# A minibinder against a putative acetyltransferase

The target was a putative acetyltransferase from a viral metagenome.

Target sequence: MEIRKAEIDDIPFLAKLGRKFHEDAGFSPIQSYDEMGFQESLMNIVDNPLAILITMWEEEAFVGALSGGLFPNFFAPSETIAQSGFLCVMPEFRKSQAAKDLTGIFEKWAENMGASIVTYFGNTQSLINKFRKRGFKKTDTVMSLRIKE

Starting binder sequence: SRRAIDEIRPKIEKLQPELEKLMEKDPDDPETREEAKRLYQEMVKLVFRLQQLVASGDPEEREEARELIQEVIKMMKELLKNNPGLDDDFLKN

Predicted structure:
């Protein structure tokens, strides 16, 4: 298996999977999805040195991806937080080490960027349990309400 | 005046010569890669400080902060483009 940053040529392919990424993250009840807009968002991530889009491949087969970015800690702005955007693993690879490997690479990237904190959102209970075993603490719950149609 | 931008600007002006010196070195040398990582981390923090000024500065300070953000972003991209092994180091080391 190969883990690498997304290249510009990967983006049309990843954009076609975007509805699945959006649904798997649990956004569909609240957040809209627009494939052309998602493609633009992926292009912006690849072009943004404060962000990353990591892809995982088994030969030519797409395994999964993780996006994230760097943000200041609001309460101590000299401290940098690395925060995930989305994490997806294709169904045929969900019982593999793919999620562990993707998050491990993101955490190494975060350390090399000078982040002192790594934060993941939108996790299943199974993934939360695995994070807790690795020393992560649950610090927040995301609540969303659509206020404009 | 004692604007926050006047404190940040000299730090950014120092970055361009540092980047130029770094690019004269062997990009495969471990010391060069550590220096590149340190410089990248410094640029990240400067962008964060500038973003705060864009959000809360006076009109002149906000405009200059936006321009300086673009300069720092350009230097970060140049660093990565001219050090292709650095991306692998960031992910694996």
């Amino acid at each position: 298996m190969e883990i690498r940053k997304a290249e510009i040529d990967d983006i049309p392919f990843l954009a076609k999977l975007g509805r699945k990424f959006h649904e798997d993250a649990g956004f569909s009840p609240i957040q809209s999805y627009d494939e052309m807009g998602f493609q633009e968002s992926l292009m912006n991530i690849v072009d943004n040195p404060l962000a990353i889009l990591i892809t995982m491949w088994e030969e030519e087969a797409f395994v999964g991806a993780l996006s994230g970015g760097l943000f200041p800690n609001f309460f101590a702005p000299s401290e940098t937080i690395a925060q995930s955007g989305f994490l997806c693993v294709m169904p045929e690879f969900r019982k593999s080490q793919a999620a562990k490997d993707l998050t491990g690479i993101f955490e190494k990237w975060a350390e090399n960027m000078g982040a002192s904190i790594v934060t993941y959102f939108g996790n299943t209970q199974s993934l939360i349990n695995k994070f807790r075993k690795r020393g992560f603490k649950k610090t927040d719950t995301v609540m969303s309400l659509r206020i404009k149609e | 005046s004692r604007r926050a931008i006047d404190e940040i600007r000299p730090k950014i002006e120092k970055l361009q010569p540092e980047l130029e010196k770094l690019m004269e070195k062997d990009p495969d040398d471990p010391e060069t890669r550590e220096e590149a990582k340190r410089l990248y981390q410094e640029m990240v923090k400067l962008v964060f400080r500038l973003q705060q000024l864009v959000a809360s500065g006076d009109p002149e300070e906000r405009e200059e902060a936006r321009e300086l953000i673009q300069e720092v972003i350009k230097m970060m991209k140049e660093l990565l483009k001219n050090n292709p092994g650095l991306d692998d180091d960031f992910l694996k080391n």

Every structure and binding outcome described here was predicted by computation, and none was measured.

## 1. Y40→W/M76→I

In the starting binder, Y40 on helix 2 hydrogen-bonded to the backbone of target P49 and lay against target P49 and M113. Binder M76, on helix 3, also touched that proline.

The mutant was predicted to be a regression from the starting design, which remained the working design. I76 still reached the proline, but W40 kept only the contact with target M113. Tryptophan lacks tyrosine's hydroxyl, and the lost hydrogen bond may have contributed, although neither substitution was tested alone.

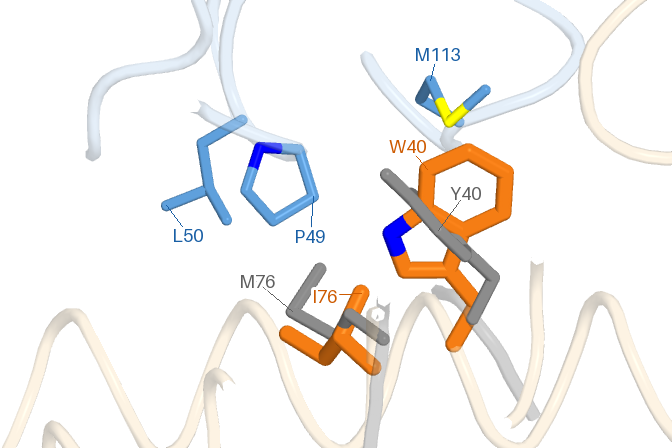
Y40→W/M76→I beside target P49, L50 and M113, with old side chains in gray, new ones in orange and target residues in blue. These views use one predicted model apiece and draw its polar contacts as dashes; some don't hold up in repeat predictions, and the text doesn't count them.

## 2. F90→A/L91→F

On binder helix 4, F90 rested against target N112 and M113, while its backbone hydrogen-bonded to target W109 and N112. Its neighbor L91 touched target R4, I105 and W109.

The modelled interface bound about as well as before, and the pair was not adopted. A90 lay against target K108 and W109 without the former hydrogen bonds, while F91 spread across target I3, R4, K5, I52, I54 and I105. The new ring may have made up for the one removed.

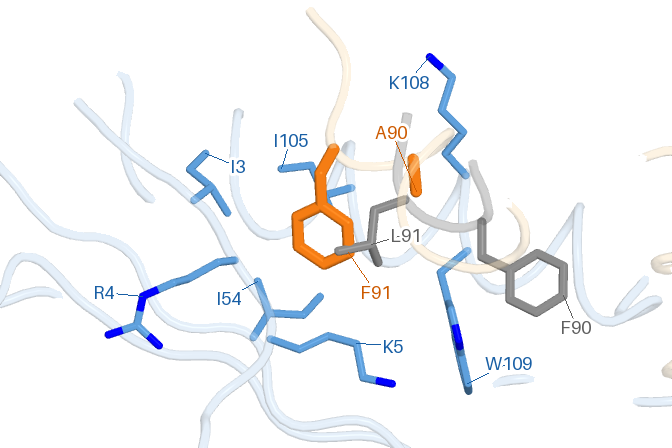
F90→A/L91→F with target I3, R4, K5, I54, I105, K108 and W109.

## 3. F90→L

Binder F90, which contacted target N112 and M113, was replaced by leucine with no accompanying substitution.

This change decreased predicted affinity for the target and was discarded. L90 kept the same partners and backbone hydrogen bonds, so the contacts did not explain the loss. A branched side chain may have filled the space less well than a flat ring.

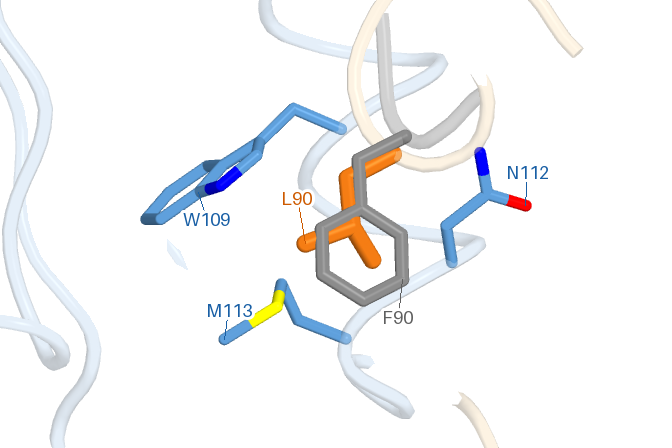
F90→L next to target W109, N112 and M113.

## 4. K77→L/L91→Y

Binder K77, on helix 3, formed a salt bridge with target D47 and lay along target P49. Binder L91 met target R4, I105 and W109.

The mutant's predicted grip was looser than before, and the working design stood. L77 retained the proline contact but could not form a salt bridge. Y91 touched target I3 and R4, leaving the hydrophobic I105 and W109, and binder F90 lost its backbone bond to that tryptophan. Either substitution could have been responsible.

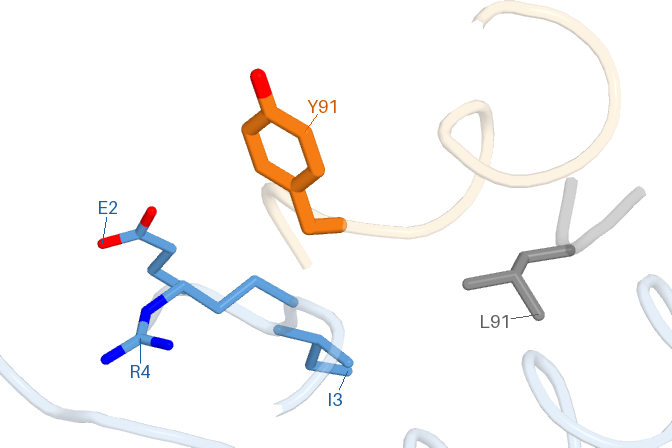
L91→Y near target E2, I3 and R4, with the old binder laid onto the new pose.

## 5. K37→S/K77→E

Two binder lysines were replaced: K37, which hydrogen-bonded to target N112, and K77, which paired with target D47.

Predicted binding worsened greatly, and both lysines were retained. The mutant could not be placed reliably on the target, so its contacts were unknown. Repulsion between the new glutamate and target D47 was a plausible cause, though a contribution from S37 could not be excluded.

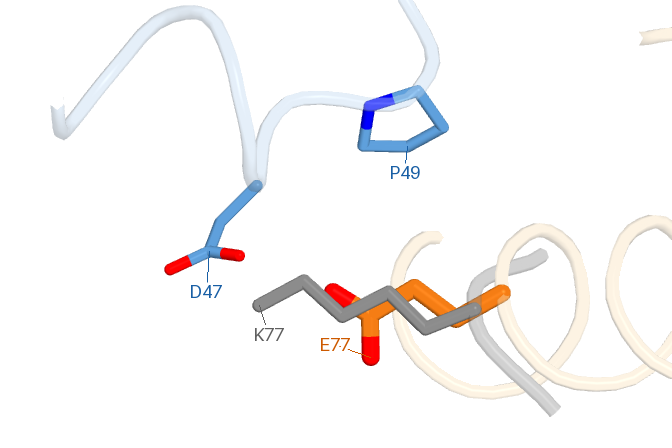
K77→E with target D47 and P49.

## 6. K77→Y/K92→R

Binder K77, the salt-bridge partner of target D47, became tyrosine. Binder K92, which only grazed target I3 and K108, became arginine.

The pair appeared to leave computed affinity lower and was set aside. Y77 hydrogen-bonded to the backbone of target D47 and N48, and R92 to that of target I3. These added bonds probably did not repay the loss of the charge pair.

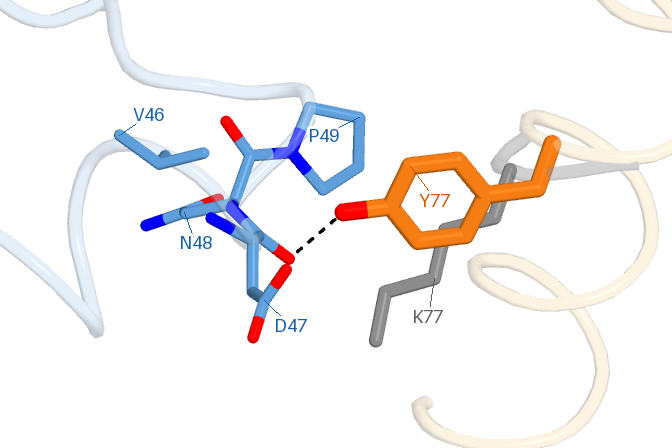
K77→Y alongside target V46, D47, N48 and P49.

## 7. F48→M

Binder F48, on helix 2, sat on a largely nonpolar patch of the target's strands, formed by L70, F71, P72 and T80.

The mutant was a predicted improvement and became the working design. M48 kept all of those partners and added target L50. Binder M76 also reached that leucine, and binder Q52 met target P77, while binder Q41 and D87 lost some packing. A slimmer aliphatic side chain probably let the helix settle onto this patch more easily than a rigid ring did.

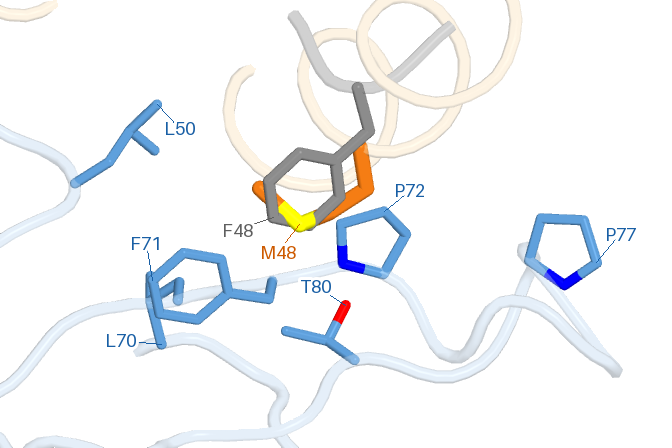
F48→M among target L50, L70, F71, P72, P77 and T80.

## 8. D89→V/L91→Y

In the new working design, the backbone of D89 hydrogen-bonded to target N112, and L91 nestled against target K5, I105 and W109.

The modelled interface bound worse, and neither substitution was kept. The binder shifted, with V89 taking over target I105 and W109 and Y91 finding no stable partner. Binder K37 and F90 lost their hydrogen bonds to the target. Tyrosine had again left the leucine's site, suggesting that its polar tip fitted poorly there, although the valine may also have competed for that surface.

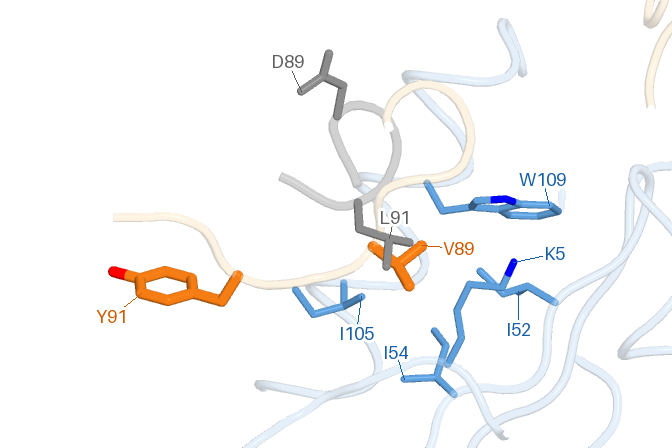
D89→V/L91→Y with target K5, I52, I54, I105 and W109, the old binder overlaid on the new pose.

## 9. Q51→M/K92→R

Binder Q51, on helix 2, lay against target P72, while binder K92 made only glancing contact with target K108.

Together the substitutions increased predicted affinity, and both joined M48 in the working design. M51 stayed on the proline, R92 hydrogen-bonded to the backbone of target I3, and binder Q52 gained contact with target F74. Binder D89 lost its backbone bond to target N112. Methionine plausibly suited the nonpolar proline ring better than an amide did, but its share of the gain could not be separated from the arginine's.

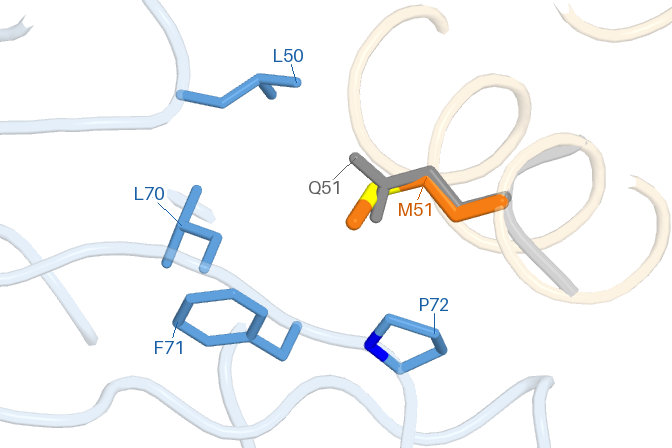
Q51→M near target L50, L70, F71 and P72.

## 10. D88→E/F90→I

Binder D88 had no persistent partner. Binder F90 lay against target N112 and M113 and made backbone hydrogen bonds to target W109 and N112.

The computed grip was looser than before, so the working design was unchanged. E88 remained unengaged, and I90 touched target W109, N112 and M113 but lost the backbone bond to the tryptophan. Binder Y40 also lost its hydrogen bond, and binder L91 its contact with target W109. As with leucine earlier, a branched side chain seemed a poor replacement for the ring, though it was not tested alone here.

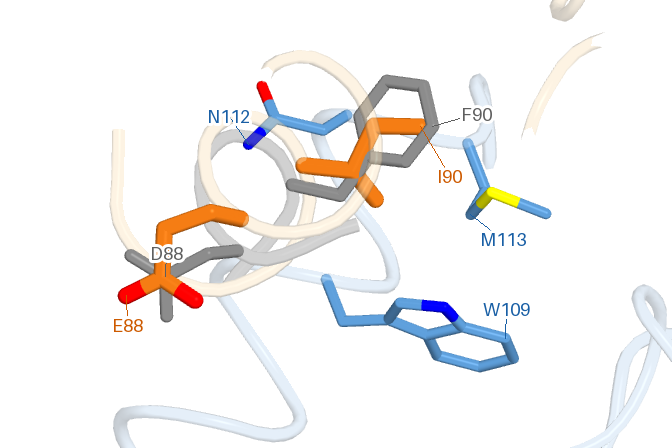
D88→E/F90→I with target W109, N112 and M113.

## 11. L91→F

Binder L91, in contact with target K5, I105 and W109, became phenylalanine, this time with binder F90 left in place.

Binding worsened in the prediction, and leucine was kept. F91 reached target I3, R4, K5, I52, I54 and I105, but no longer W109. Binder F90 lost its backbone bond to that tryptophan, and binder Q52 lost touch with target F74. The larger residue may have gained its wider footprint by disturbing the fit around it.

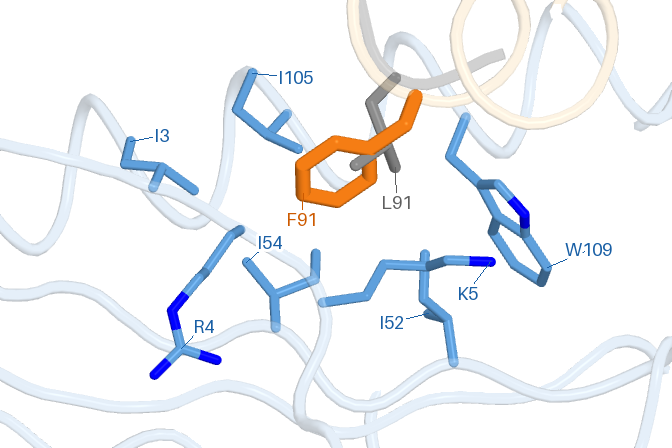
L91→F amid target I3, R4, K5, I52, I54, I105 and W109.

## 12. F90→A

Binder F90, which engaged target W109, N112 and M113, was trimmed to alanine while binder L91 stayed as it was.

This appeared to leave predicted affinity far lower, and the mutant was dropped. A90 merely brushed target I105. Binder L91 came away from target K5 and W109, and binder R92 lost its bond to target I3. The ring therefore seemed to position the whole segment. Alanine had been tolerated in mutant 2, on an earlier background, perhaps because F91 supplied an alternative anchor.

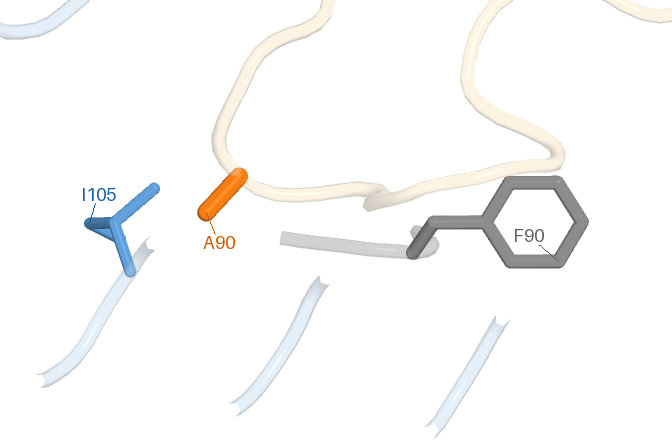
F90→A and target I105, with the old binder superimposed on the new pose.

## 13. K37→R/K77→D

Binder K37 by now scarcely reached target N112. Binder K77 held target D47 through both a salt bridge and a hydrogen bond to its backbone, and also touched target P49.

The prediction was a large regression from the working design, which was retained. R37 hydrogen-bonded to target N112, but D77 hardly met target D47 or P49, and binder M76 lost target L50. Both mutants with an acid at binder position 77 had fared very poorly despite different residues at 37, pointing to repulsion from target D47 as the likely cause.

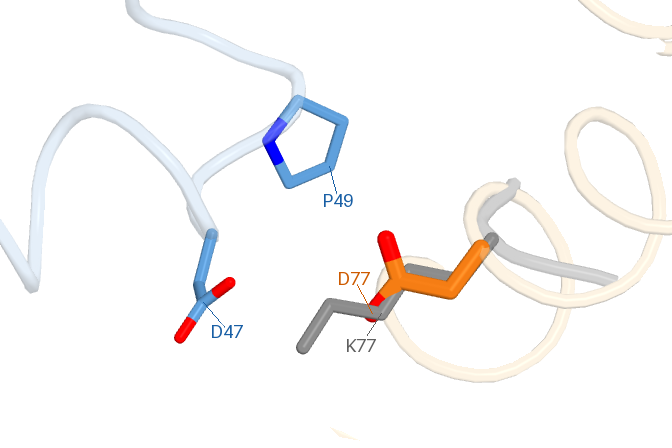
K77→D with target D47 and P49.

## 14. Q52→H/R92→F

Binder Q52 lay against F74 and P77 in a target loop, and binder R92 hydrogen-bonded to the backbone of target I3.

The mutant's predicted grip was tighter than before, and it became the working design. H52 kept both loop contacts, added target P72 and hydrogen-bonded to the backbone of target F74. F92 exchanged the arginine's hydrogen bond for packing against target I105. Histidine offered the loop a flat ring with a polar edge, and phenylalanine offered the isoleucine a nonpolar face. Either or both could have produced the gain.

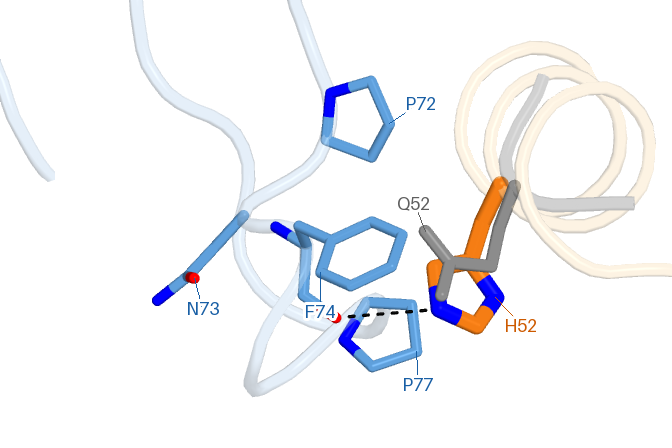
Q52→H beside target P72, N73, F74 and P77.

## 15. M48→V/D89→A

Binder M48 spanned target L50, L70, F71, P72 and T80, and the backbone of binder D89 was once more hydrogen-bonded to target N112.

Predicted binding held at about the same level, and the pair was not adopted. V48 reached only target P72 and T80, and A89 just skimmed target N112. Binder Y40, H52 and F90 lost hydrogen bonds, while binder V44 and I73 gained contacts with target M113 and L50, respectively. This new packing may have offset the losses, but the contacts did not fully explain the tolerance.

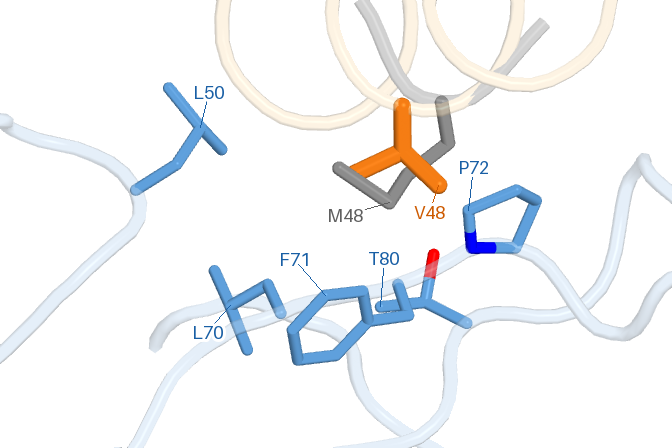
M48→V with target L50, L70, F71, P72 and T80.

## The resulting design

The best design was mutant 14, which differed from the start by F48→M/Q51→M/Q52→H/K92→F. It was predicted to bind far better than the starting binder, and its interface was modelled with confidence.

Final binder sequence: SRRAIDEIRPKIEKLQPELEKLMEKDPDDPETREEAKRLYQEMVKLVMRLMHLVASGDPEEREEARELIQEVIKMMKELLKNNPGLDDDFLFN

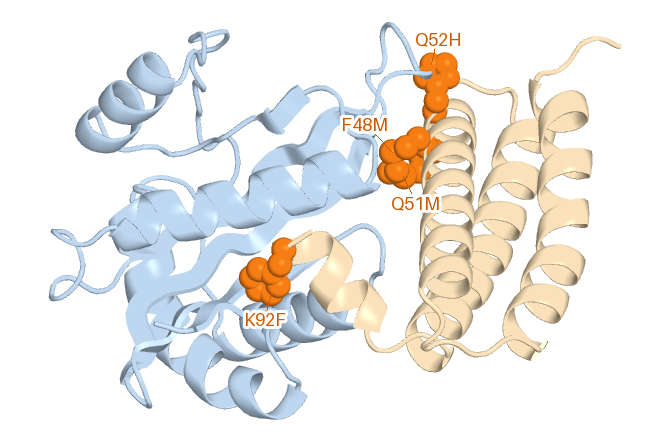
The whole final complex, with the target in pale blue, the binder in pale orange and side chains that differ from the start as orange spheres.

## What the target asked of a binder

On binder helix 2, the predictions favored methionine over phenylalanine at position 48, facing target L50, L70, F71, P72 and T80, with valine tolerated in one pairing. They also favored a nonpolar M51 on target P72 and a hydrogen-bonding ring, H52, at the loop containing target F74, although each arrived with a substitution at binder position 92. Y40, bonded to the backbone of target P49, appeared worth keeping, on the limited evidence of one double mutant.

On helix 3, they favored a positive lysine at position 77, opposite target D47. Every mutant that replaced it had weaker predicted binding, and acidic residues were the clearest thing to avoid, though all of these mutants carried a second substitution.

On helix 4, they favored an aromatic F90 against target N112 and M113 and an aliphatic L91 against target I105 and W109, with a nonpolar F92 also meeting that isoleucine in the best design. They argued against shrinking residue 90 without a compensating neighbor, and against placing phenylalanine or tyrosine at 91 beside F90, even where the larger side chain touched more of the target.